Residue replacements in a nanobody modelled against an ArpU family transcriptional regulator

The target is an ArpU family transcriptional regulator: MQQLAFMDIELDKETRRKAEKLLSSYRNLDAIIKTQELEIAPKMTINYEPSESQRGNQFYSDTEQVVMLRERVDFNKLTKEKLHRIYNSLKPIQRQIWDLRYCDGMTDSYVYNELELTDRAYYRLKREMIAIVAEAFCLS

The starting nanobody, numbered sequentially along its chain, is: QLQLVESGGGLVQAGGSMRLSCAASRNIVSDIMGWHRQAPGKQRELVAKIIGTYTTFADSVKGRFTISRDNTKNTVYLQMNSLKVEDTAVYYCAAFDFVEAEIYWGQGTQVTVSS

All structures are computed rather than measured, and each statement about binding is a prediction drawn from a modelled interface.

The first step combines p.Val29Asn and p.Ile32Leu in the binder's CDR1, where Val29 grazes target Cys138 and Ile32 rests against target Phe75. The pair is predicted to strengthen binding greatly, and the variant becomes the incumbent. Asn29 lightly contacts target Cys138 and Ser140, while Leu32 only brushes target Leu78. An amide may suit the backbone of the target's terminal loop, but such faint contacts do not explain so large a gain, and neither replacement can be credited alone.

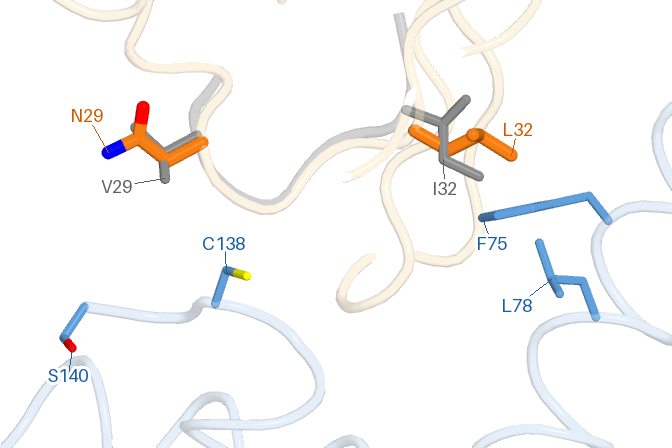
Replacements p.Val29Asn and p.Ile32Leu, with old side chains in gray, new ones in orange and target Phe75, Leu78, Cys138 and Ser140 in blue. Here and below, any dashes link polar atoms that lie close in one sampled model; the description keeps to bonds found in a majority of the models.

Step 2 makes p.Ile51Tyr in CDR2, where the isoleucine only just reaches target Lys82. The variant comes out ahead in the prediction and is carried forward. Tyr51 lies against Lys82, whose long aliphatic stem offers a surface for a ring. That packing may help, although the gain could also come from removing the β-branched isoleucine.

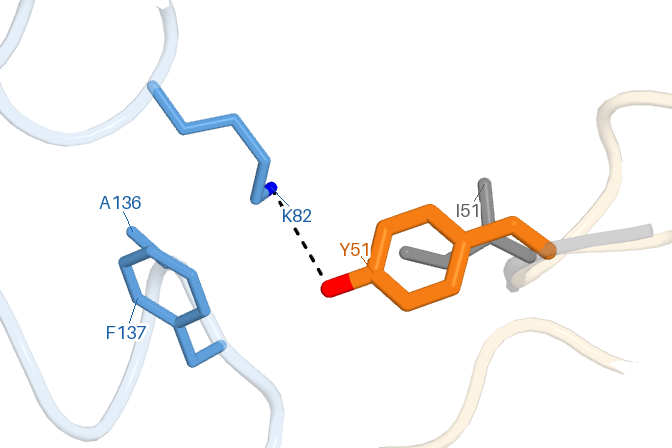
Replacement p.Ile51Tyr beside target Lys82, Ala136 and Phe137.

Step 3 pairs p.Tyr51Ser with p.Phe98Ser. Binder Tyr51 leans on target Lys82, and Phe98, in CDR3, sits among target Phe75, Leu78, Thr79, Lys82 and Phe137. Predicted binding weakens sharply, so the incumbent stays. Ser51 hydrogen-bonds to Lys82, while Ser98 retains only Phe75 and Phe137. Losing a large ring from a mostly hydrophobic pocket is a plausible cause, though this step does not separate the replacements.

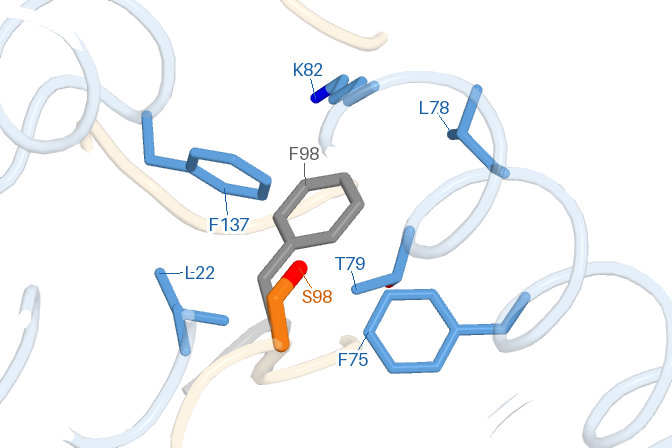
Replacement p.Phe98Ser among target Phe75, Leu78, Thr79, Lys82 and Phe137.

Step 4 introduces p.Phe96Tyr at a CDR3 position that lies against target Phe75. The replacement is predicted to strengthen binding and joins the incumbent. Tyr96 keeps the Phe75 contact and both touches and hydrogen-bonds to target Glu71, so the added hydroxyl probably supplies a polar partner at no cost to ring packing. Elsewhere, binder Lys49 gains a salt bridge to Glu71, and binder Asn29 a hydrogen bond to the backbone of target Cys138.

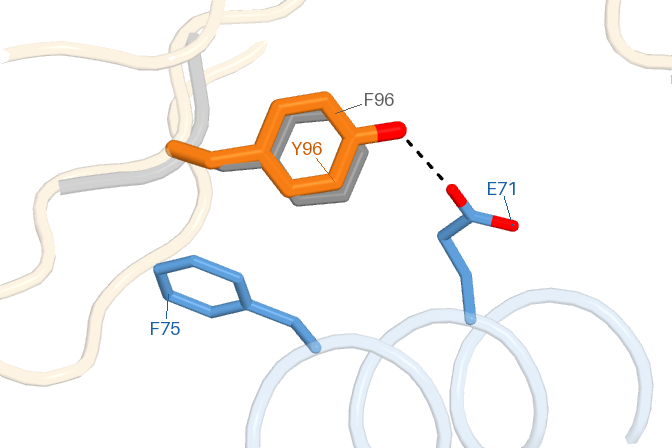
Replacement p.Phe96Tyr with target Glu71 and Phe75.

Step 5 applies p.Tyr51Asp and p.Ala101Asp. In the current incumbent, Tyr51 rests on target Lys82 and hydrogen-bonds to it and to the backbone of target Ala136, while the backbone of CDR3 Ala101 hydrogen-bonds to target Arg72. The variant falls far behind in the prediction. The nanobody adopts a different pose, with salt bridges from Asp51 to target Arg124 and from Asp101 to target Arg16 and Arg127. One or both carboxylates may fit the original site poorly, and the new pairings apparently do not compensate.

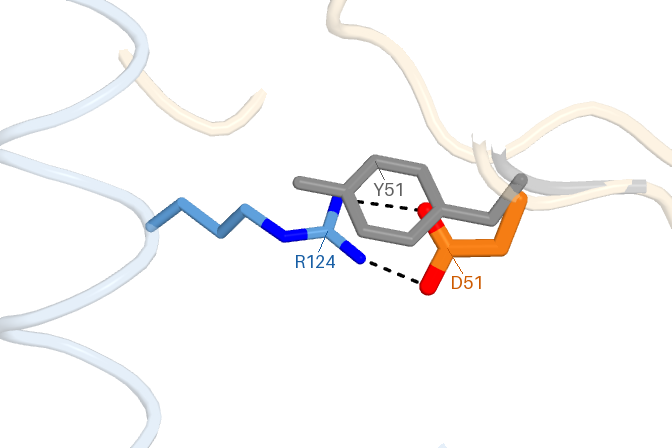
Replacement p.Tyr51Asp near target Arg124, with the old binder laid onto the new pose.

Step 6 tests p.Phe98Leu, at the ring surrounded by target Phe75, Leu78, Thr79, Lys82 and Phe137. Binding is predicted to be much weaker. Leu98 still meets both phenylalanines but no longer engages Leu78, Thr79 or Lys82, and the hydrogen bonds from binder Asn29 to target Cys138 and binder Tyr51 to Lys82 disappear. Hydrophobicity alone seems insufficient, since leucine lacks the reach and flat face of the ring.

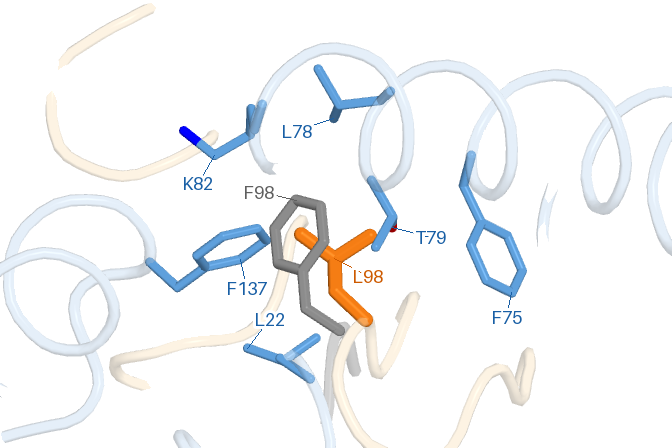
Replacement p.Phe98Leu with target Phe75, Leu78, Thr79, Lys82 and Phe137.

Step 7 makes p.Phe98Arg, exchanging the same ring in the same target pocket. This variant comes out far behind the incumbent in the prediction. Arg98 contacts target Leu22, Phe75, Thr79 and Phe137 and hydrogen-bonds to Thr79, but its positive charge lies close to target Lys82. Repulsion and the cost of burying a charge probably outweigh those contacts.

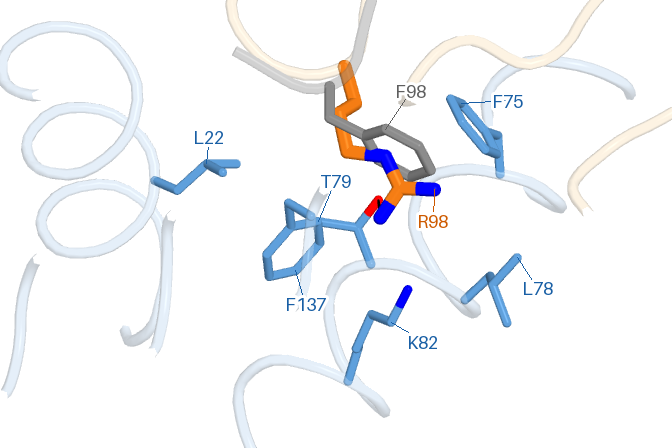
Replacement p.Phe98Arg among target Leu22, Phe75, Thr79, Lys82 and Phe137.

Step 8 combines p.Leu32Ile and p.Tyr51Gly. Binder Leu32 grazes target Leu78, and Tyr51 engages target Lys82 and the Ala136 backbone. Predicted binding is essentially unchanged, and the incumbent is retained. Ile32 lightly touches target Phe75 and Leu78, while Gly51 makes no consistent contact. Unless the replacements offset each other, the tyrosine's contacts are dispensable and position 32 accepts either isomer.

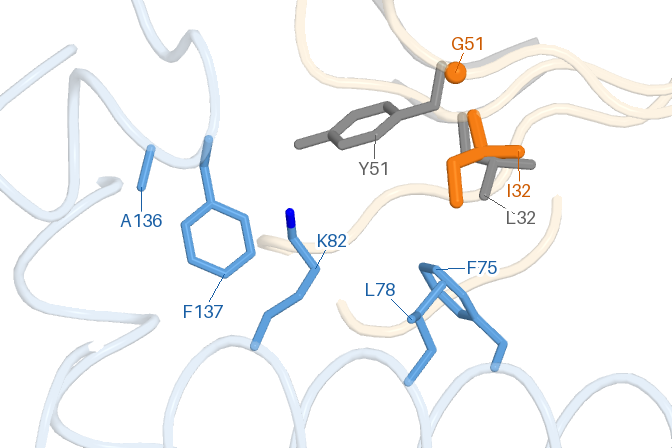
Replacements p.Leu32Ile and p.Tyr51Gly with target Phe75, Leu78, Lys82, Ala136 and Phe137.

Step 9 introduces p.Tyr51Met, again at the residue that meets target Lys82 and Ala136. The prediction places it about level with the incumbent, which stays. Met51 only skims target Lys82 and Phe137 and lacks the tyrosine's hydrogen bonds. Together with the glycine variant, this suggests that the gain in step 2 owes more to removing isoleucine than to any particular tyrosine contact.

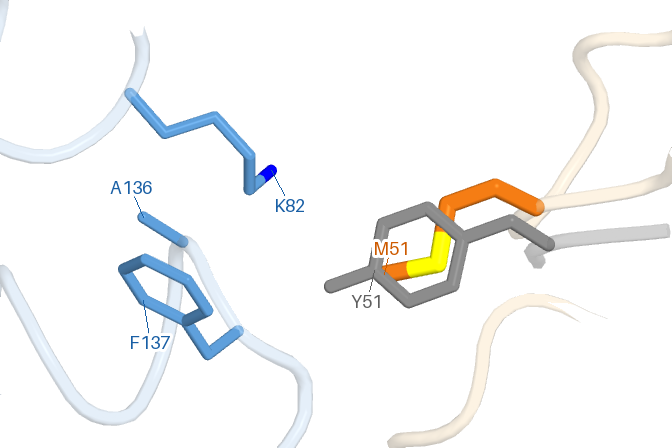
Replacement p.Tyr51Met beside target Lys82, Ala136 and Phe137.

Step 10 joins p.Phe98Ile and p.Glu102Phe in CDR3. Phe98 occupies the pocket lined by target Phe75 and Phe137, and Glu102 forms a salt bridge with target Arg72. Together the replacements are predicted to weaken binding severely. The variant cannot be placed reliably on the target, so its contacts are unknown. Losing both ring packing and a charge pair is a likely reason, but their shares cannot be assigned.

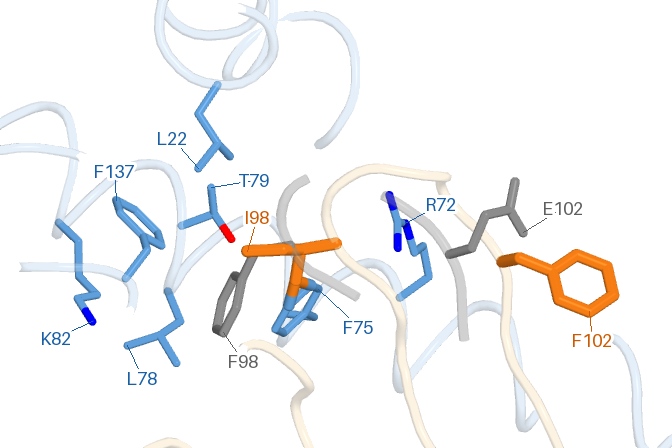
Replacements p.Phe98Ile and p.Glu102Phe with target Arg72, Phe75, Lys82 and Phe137.

Step 11 couples p.Phe98Ser with p.Val99Glu. Next to the pocket holding Phe98, binder Val99 nestles against target Lys18, Lys21 and Leu22. The variant trails by a wide margin in the prediction, and its position on the target is uncertain. Although glutamate might seem a match for the lysines, making both residues polar probably strips CDR3 of its hydrophobic anchor.

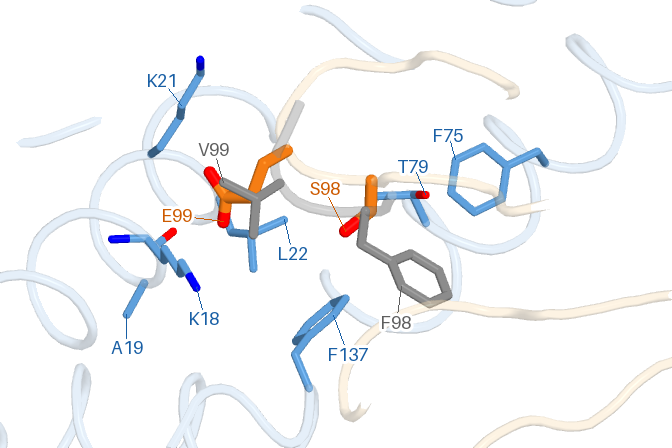
Replacements p.Phe98Ser and p.Val99Glu near target Lys18, Lys21, Leu22, Phe75 and Phe137, with the variant laid onto the earlier design's pose.

Step 12 makes p.Phe98Ile alone, at the side chain touching target Phe75, Leu78, Thr79, Lys82 and Phe137. A large loss of binding is predicted. Ile98 keeps Phe75, Thr79 and Phe137 but gives up Leu78 and Lys82, and new packing by binder Leu32, Arg44 and Tyr51 does not make up the difference. Like leucine, isoleucine appears to fill the pocket incompletely, and it is costly even with binder Glu102 intact.

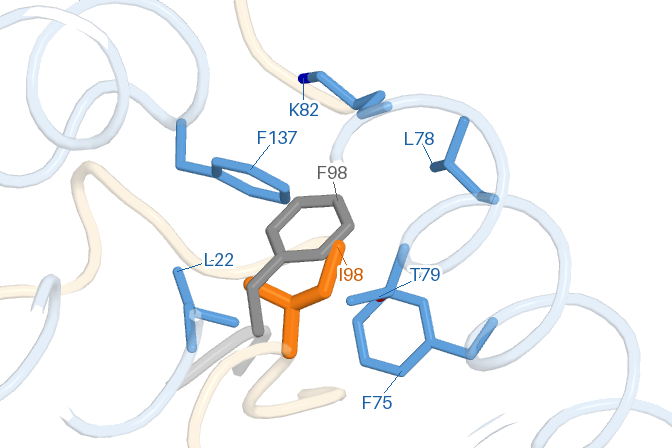
Replacement p.Phe98Ile among target Phe75, Leu78, Thr79, Lys82 and Phe137.

Step 13 applies p.Tyr96Asp and p.Glu102Ala. Binder Tyr96 engages target Glu71 and Phe75, while Glu102 pairs with target Arg72. The prediction puts this variant far behind and yields no dependable pose. In the incumbent's arrangement, aspartate would remove a ring from Phe75 and bring negative charge toward Glu71, and alanine could not form the salt bridge. Either or both may account for the loss.

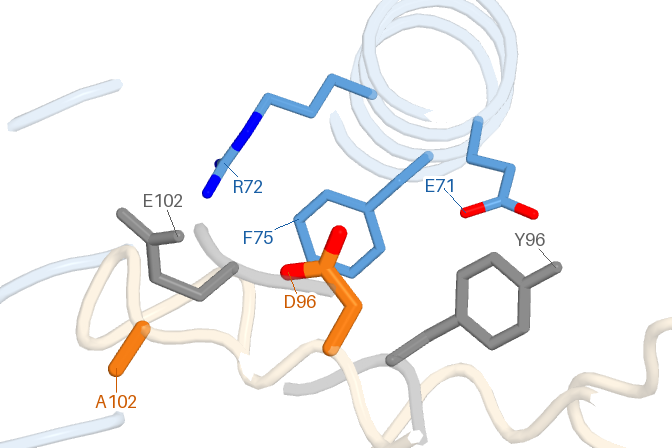
Replacements p.Tyr96Asp and p.Glu102Ala with target Glu71, Arg72 and Phe75.

Step 14 tests p.Val99Trp, where the valine contacts target Lys18, Lys21 and Leu22. The replacement is predicted to weaken binding greatly. Trp99 keeps Lys18 and Leu22 but loses Lys21. Farther away, binder Asn29, Ser30 and His36 lose interactions with target Cys138, Leu139 and Glu71, respectively. The indole may be too bulky for this site, shifting the nanobody enough to loosen distant contacts.

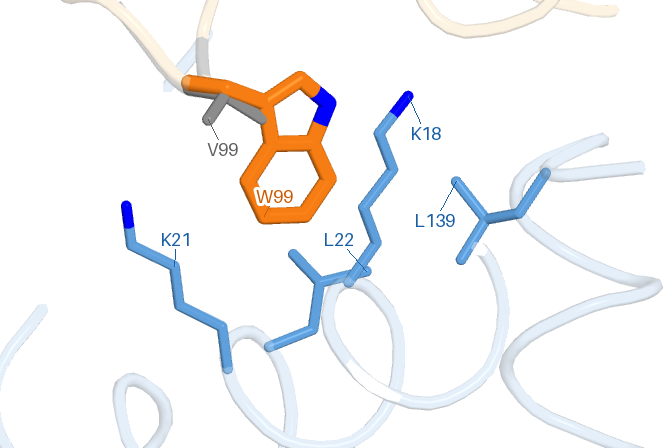
Replacement p.Val99Trp with target Lys18, Lys21, Leu22 and Leu139, with the old binder laid onto the new pose.

Step 15 introduces p.Glu100Tyr at a CDR3 residue that forms a salt bridge with target Lys21. Predicted binding holds roughly steady, and the replacement is not kept. Tyr100 lies along Lys21 and hydrogen-bonds to target Arg17, while binder Tyr51 loses its hydrogen bond to target Lys82. The new contacts may balance the lost charge pair, or that pair may contribute little.

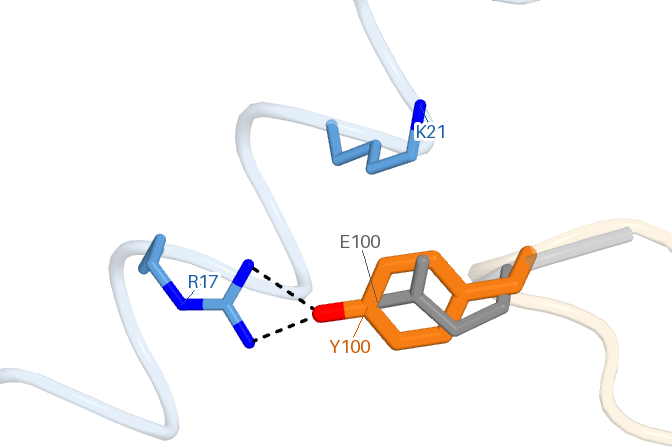
Replacement p.Glu100Tyr beside target Arg17 and Lys21.

The best design in the series is the incumbent from step 4, which carries p.Val29Asn, p.Ile32Leu, p.Ile51Tyr and p.Phe96Tyr. It comes out far ahead of the start in the prediction, and its interface is modelled with confidence.

Its sequence is: QLQLVESGGGLVQAGGSMRLSCAASRNINSDLMGWHRQAPGKQRELVAKIYGTYTTFADSVKGRFTISRDNTKNTVYLQMNSLKVEDTAVYYCAAYDFVEAEIYWGQGTQVTVSS

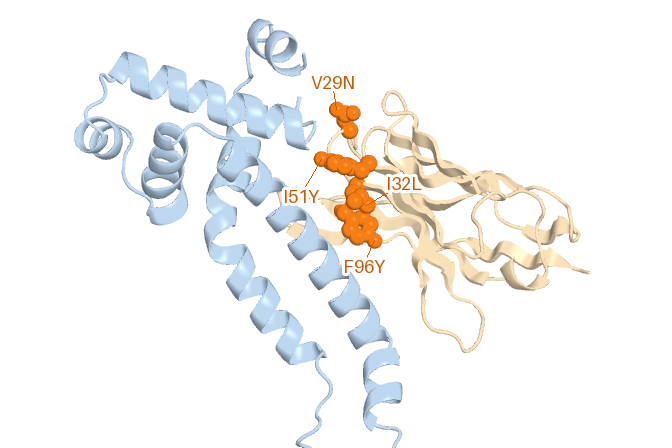
The whole final complex, with the target in pale blue, the binder in pale orange and the side chains that differ from the start as orange spheres.

Against this target, the predictions favor a binder anchored by well-fitted hydrophobic side chains in CDR3. Position 98 prefers phenylalanine in the pocket of target Phe75, Leu78, Thr79, Lys82 and Phe137, with leucine, isoleucine and arginine each far behind. Position 99 favors compact valine over tryptophan against target Lys18, Lys21 and Leu22. Position 96 favors tyrosine, whose ring meets target Phe75 while its hydroxyl reaches target Glu71.

Around this core, binder Ala101, Glu102 and Ile103 engage target Arg72, binder Gln38, Arg44 and Lys49 meet target Glu64 or Glu71, and binder Asn29 hydrogen-bonds to the backbone of target Cys138 and Ser140, though no step isolates these contributions. Binder positions 51 and 100 are more tolerant, with tyrosine or methionine serving at the former and glutamate or tyrosine at the latter. The predictions disfavor a smaller or positively charged residue at 98, great bulk at 99, aspartates placed together at 51 and 101, and the joint loss of a CDR3 ring at 96 or 98 and the Glu102 salt bridge.